# Tuning a helical minibinder against a PemK/MazF family toxin

Target, a type II toxin-antitoxin PemK/MazF family toxin from Paenibacillaceae: MGVTGQVKRGSIVYLSLDPTRGHEQGSFRPLLVVSDGFIQSNPGSTNAFIVPITTKDRSNVMKIPVPADIKVDGALVGKPEWTELSGFSIPNHARSVDLSARNAVVIGEVDPQSDFYLRSVTIVRAILA

Starting binder, 63 residues: MSLKEIRKKRLKEFNEIAFLDPGDRIIFKALYKRAKDRGNEPALEVLMDFVEQLIEEEERRKQ

The two are predicted to dock like this:
């Protein structure tokens, strides 16, 4: 299995969304898992529905700030100084991602009852309605 | 001032934000209208919080 850690609703996973994967530094970023773990599509598939998190482009209209109290374990991805999540979730960029194919690493967790999680999902649902 | 009147005032200010890309404005307005038409108050609340952030950003830029 190419996923490190247990993926569940609210997990913060670290991976690259770059279409071309490799060992090079890419646009790796944290993602918020908003499905109830994996959304199984085939035997052994590890797809999850995610909302990306970014510190870039403050002009994005539908950004939701990450609160100050979300901890991450950056040591798990070679960034031991990275201990807190910062930036914004971008719910209108929500999508399905094969976490195993992208070697996802779970680095933290957000309470699915928290304001940050609920607001992020609220916008995802509003886009679909 | 009622919530409805507050939102109307903030949306008027939002429409006048100079740094916001016209495409972003159109997308926001479409989503807001859909949420309003469907009575989706949780979505309206989140969208208005973002409008407040943008208004504050514009005020900072004018200094």

The site comprised a target loop, S59 to P65, and the C-terminal helix from R119 onward, followed by the terminal A129. All structures and binding outcomes here were computed, and none was checked by experiment.

## Binder helices 2 and 3 and the connecting loops

The first trial made R38Q+L47S, in helices 2 and 3. Neither original residue had assignable contacts, because the starting design could not be placed reliably on the target. The result was a poorer predicted binder, also unplaced, leaving no structural explanation.

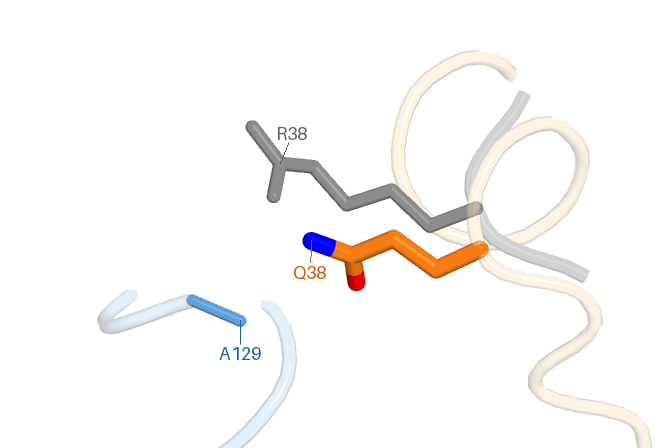
Binder change R38Q near target A129, with the old side chain gray, the new one orange and the target blue. Here and below, any dashes link polar atoms that lie close in one sampled model; the discussion ignores those that don't recur across predictions.

Next came E45D+Q53V, both in helix 3 of the starting design. This too was a poorer predicted binder with no dependable pose. Aspartate and valine generally suit helices less well than the residues they replaced, which may have contributed.

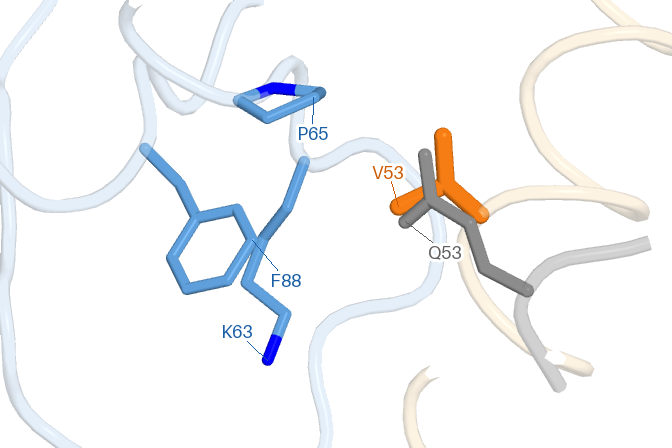
Binder change Q53V with target K63, P65 and F88.

N40S+D49N altered the loop before helix 3 and removed a negative charge within that helix. It gave a poorer predicted binder than the start, and its placement remained too uncertain to say why.

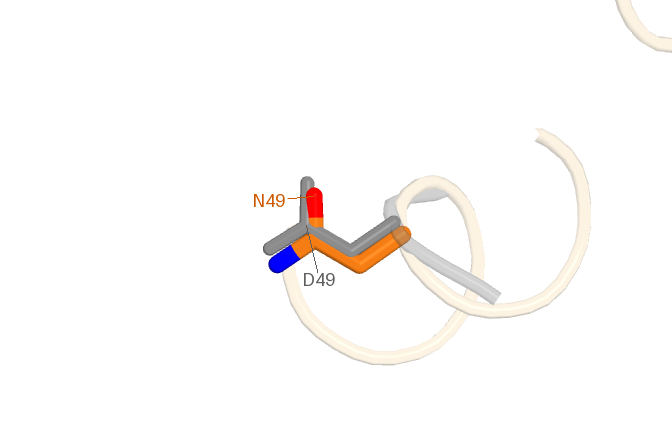
Binder change D49N, with the old binder overlaid on the new pose and no target residue close enough to draw.

L20N+L47R made two leucines polar, one in the first loop and one in helix 3. The start remained the better predicted binder. No reliable contacts emerged, so lost hydrophobic surface was only a possible cause.

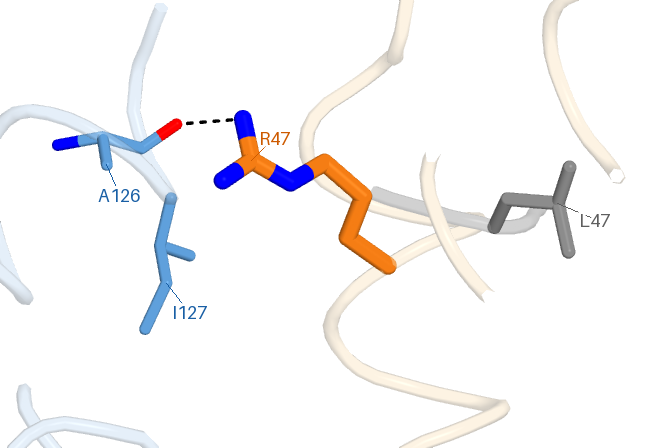
Binder change L47R near target A126 and I127, with the old binder overlaid on the new pose.

R34K+Q53M kept a positive charge in helix 2 and replaced an amide with a nonpolar chain in helix 3. This was a better predicted binder and became the best design so far. A credible pose appeared: binder K34 hydrogen-bonded to the backbone of target A126, I127 and A129, while binder M53 lay against target K63 and P65. Lysine plausibly suited the exposed carbonyls at the helix end, and methionine the loop's nonpolar surface, but neither change was tested alone.

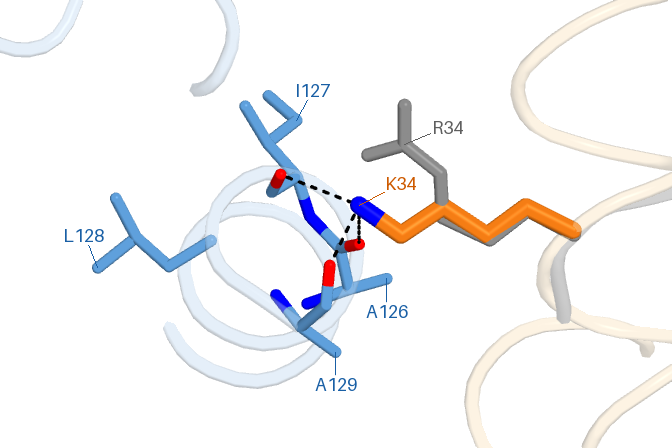
Binder change R34K with target A126, I127, L128 and A129.

## Along the target loop and terminal helix

Building on that design, M53N+E57V replaced the methionine touching target K63 and P65, plus a helix 3 glutamate with no lasting target contact. The pair made a poorer predicted binder. Neither new residue engaged the target, and binder F50 traded target V61 for I64 and I123. Losing the methionine's packing was a likely cost.

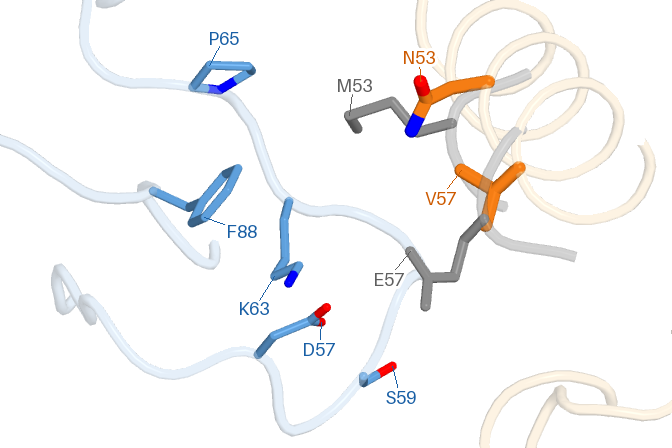
Binder changes M53N+E57V with target D57, S59, K63, P65 and F88.

K34G+L47F removed the lysine at the target's helix end and enlarged a leucine resting on target M62 and I123. A far poorer predicted binder resulted, with no trustworthy placement. Lost hydrogen bonds, a helix loosened by glycine or crowding by the ring could each have been responsible.

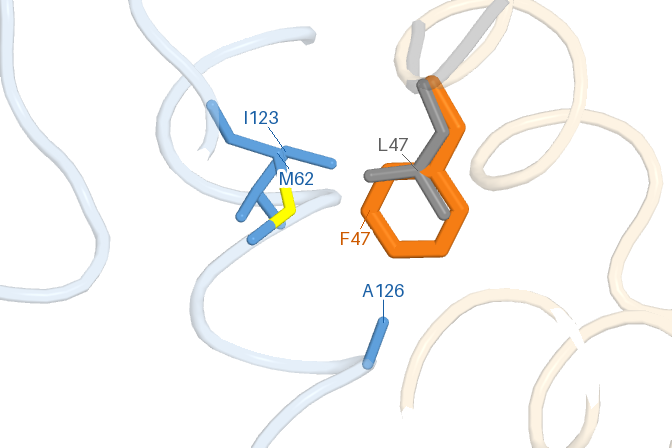
Binder change L47F with target M62, I123 and A126.

M53F+E57D put a ring where methionine met target K63 and P65, and shortened the unengaged glutamate. The variant was a poorer predicted binder. Binder F53 touched target K63 and F88 but not P65. Elsewhere, binder L20 reached target N60, while binder F28 left target M62. The rigid ring may have fitted the loop less well than a flexible chain.

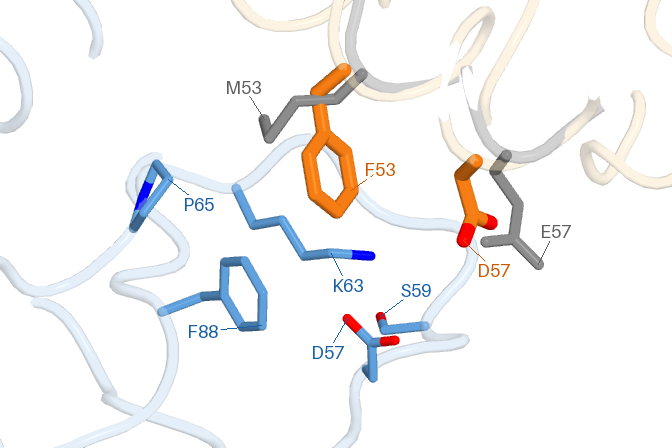
Binder changes M53F+E57D with target D57, S59, K63, P65 and F88.

## Around target V61, M62 and I123

F28H+A43S added polarity at a helix 2 ring contacting target M62 and a helix 3 alanine grazing target T122, I123 and A126. It produced a much poorer predicted binder whose pose was no longer dependable. Burying polar groups may have been costly at either position.

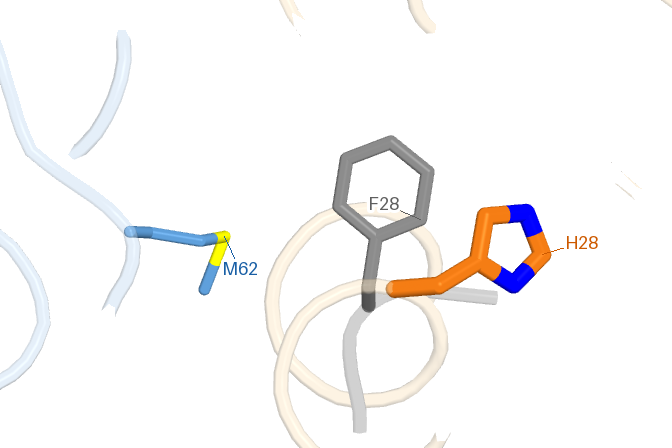
Binder change F28H beside target M62, with the variant overlaid on the earlier design's pose.

V46T changed only a helix 3 valine that sat against target R119 and I123. The design became a far poorer predicted binder and lost its defined placement. Threonine has nearly the same shape but swaps a methyl for a hydroxyl, suggesting that this spot needed a nonpolar group.

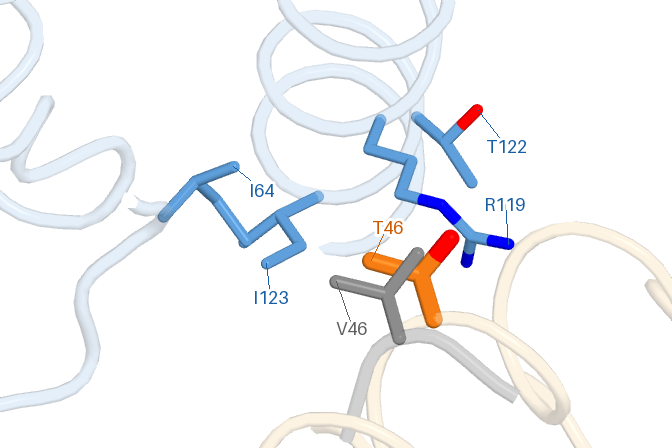
Binder change V46T with target I64, R119, T122 and I123.

F28Y added a hydroxyl to the ring on target M62. It was about as good a predicted binder and was not kept. Binder Y28 contacted target V61 instead, so either large aromatic apparently could find packing along the loop.

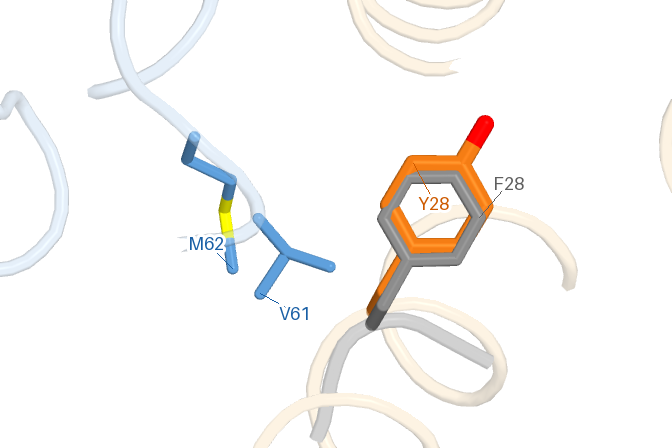
Binder change F28Y with target V61 and M62.

D24S+A43I replaced a helix 2 aspartate touching target N60 and enlarged the alanine beside the target helix. This was a much poorer predicted binder, without a reliable pose. Isoleucine may have overfilled a tight space, although losing the aspartate could also have mattered.

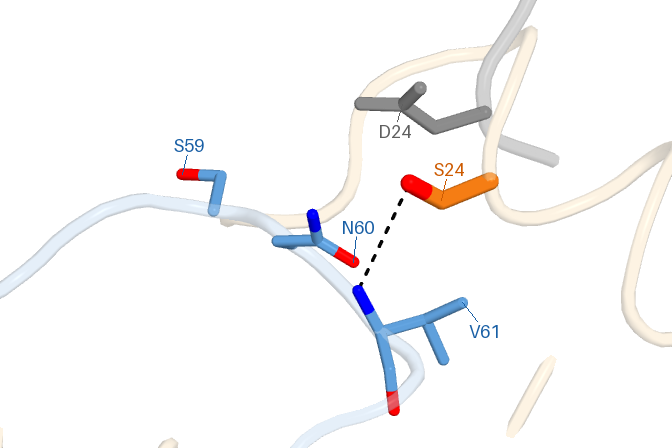
Binder change D24S with target S59, N60 and V61.

N40M+E57L put hydrophobic chains in place of a loop asparagine skimming target A126 and the unengaged helix 3 glutamate. The outcome was a poorer predicted binder. Binder M40 gained packing against target A126 and A129, while binder L57 found no steady partner. The contacts did not explain the decline.

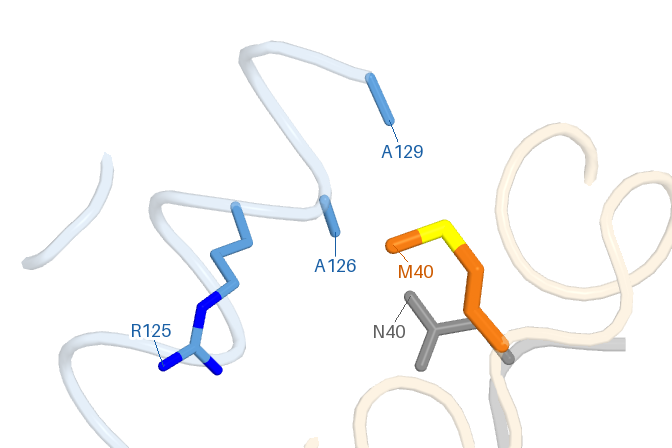
Binder change N40M with target R125, A126 and A129.

F50M exchanged a helix 3 ring lying across target V61, M62 and K63 for a flexible chain. It yielded a far better predicted binder and was carried forward. Binder M50 contacted target M62, I64 and I123, bridging loop and helix, and binder L20, F28 and L54 all gained contact with target V61. The slimmer side chain probably let the surfaces settle together.

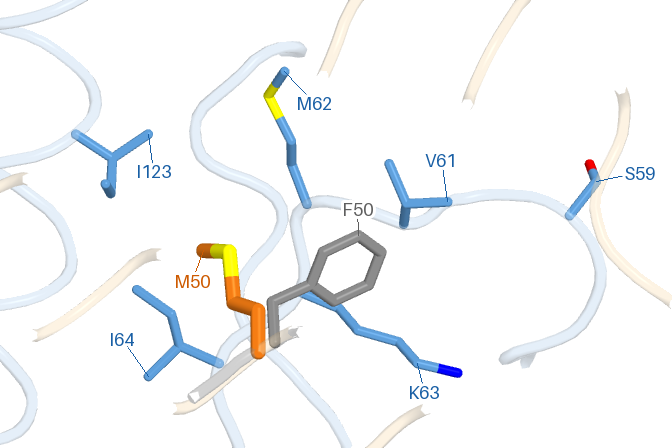
Binder change F50M with target S59, V61, M62, K63, I64 and I123.

On that background, A43G deleted the methyl that brushed target T122, I123 and A126. The result was a far poorer predicted binder that could not be placed with confidence. Glycine may have destabilized helix 3 or removed a small but useful piece of packing.

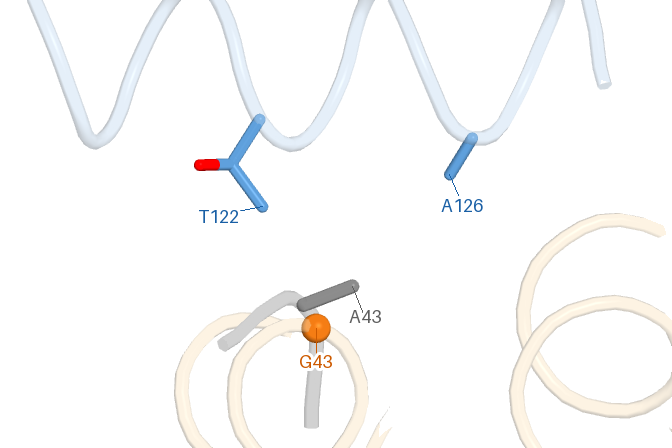
Binder change A43G with target T122 and A126.

## The rim of the interface

L20P+P42V replaced a loop leucine on target V61 and a helix 3 proline just reaching target T122. Neither a better nor a poorer predicted binder, it was set aside. Binder V42 packed against target T122, binder P20 grazed target S59, and binder F19 took over at target V61. Binder V46 lost target I64, while binder E57 no longer sat near the like-charged target D57. Gains and losses may have cancelled.

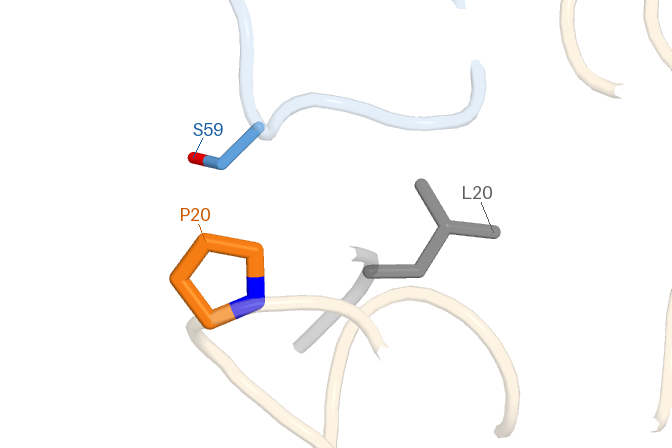
Binder change L20P near target S59, with the old binder overlaid on the new pose.

D24E+I26E, in helix 2, lengthened the aspartate that by then touched target V61 and put a charge in place of an isoleucine with no steady target contact. This better predicted binder became the best design so far. Binder E24 still touched target V61 and binder E26 stayed unengaged, so the contacts offered no clear explanation. Glutamate's preference for helices and solvent may have helped.

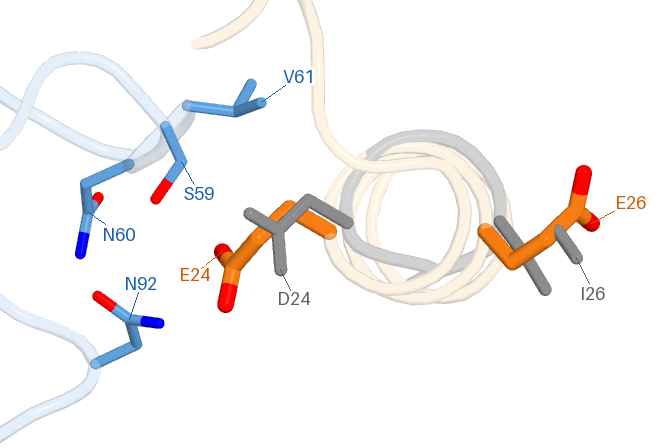
Binder changes D24E+I26E with target S59, N60, V61 and N92.

I27A+L54A trimmed a helix 2 isoleucine in light contact with target M62 and a helix 3 leucine resting on target V61. The pair gave a better predicted binder and was kept. Binder A27 had no lasting target contact and A54 only brushed target V61, while binder F19 gained packing against target S59. Less bulk at the rim may have eased the fit of neighboring residues.

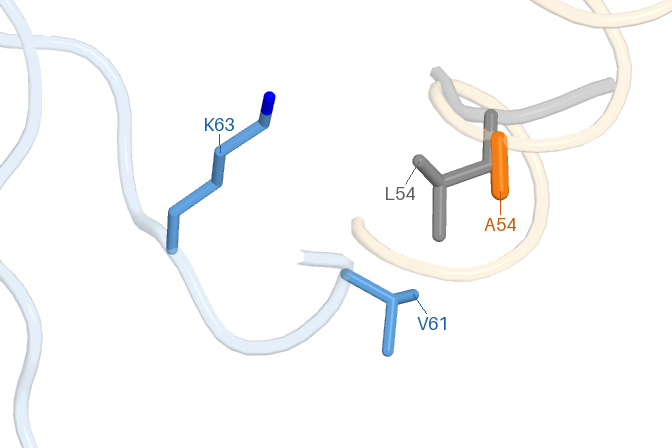
Binder change L54A with target V61 and K63.

## The whole interface

The overall best design, a far better predicted binder than the start, carried D24E+I26E+I27A+R34K+F50M+Q53M+L54A: MSLKEIRKKRLKEFNEIAFLDPGEREAFKALYKKAKDRGNEPALEVLMDMVEMAIEEEERRKQ

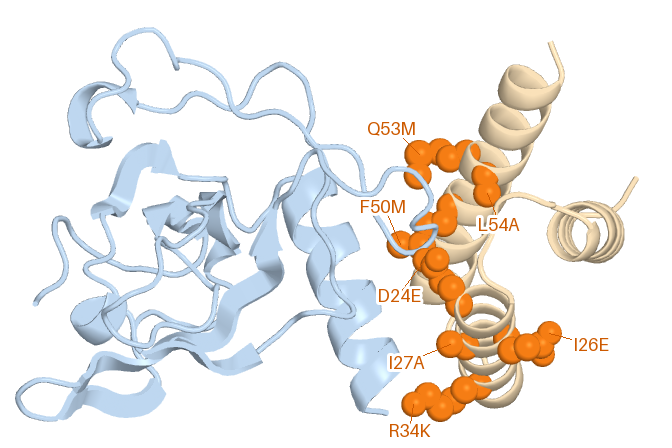
The final complex, with the target pale blue, the binder pale orange and side chains that differ from the start as orange spheres.

In its confidently modelled interface, binder F14 and F28 covered target V61, with F28 also on target M62. Binder L31 joined target M62 to A126 and I127, and binder V46, L47 and M50 converged on target I123. Around this core, binder E24 hydrogen-bonded to the backbone of target V61, binder D49 formed a salt bridge with target R119, and binder R38 rested against target A129.

The predictions favored a nonpolar binder face spanning the target's loop and terminal helix. Single changes gave the clearest guidance: flexible methionine over phenylalanine at binder position 50, nonpolar valine over threonine at 46, alanine over glycine at 43, and either phenylalanine or tyrosine at 28. Paired changes pointed less directly to lysine at 34 for the target's helix end, methionine at 53 for target K63 and P65, glutamates at binder positions 24 and 26, and small residues at 27 and 54. The predictions argued against small polar groups in the core, glycine in the contacting helices and, more tentatively, added bulk at binder positions 43 and 47.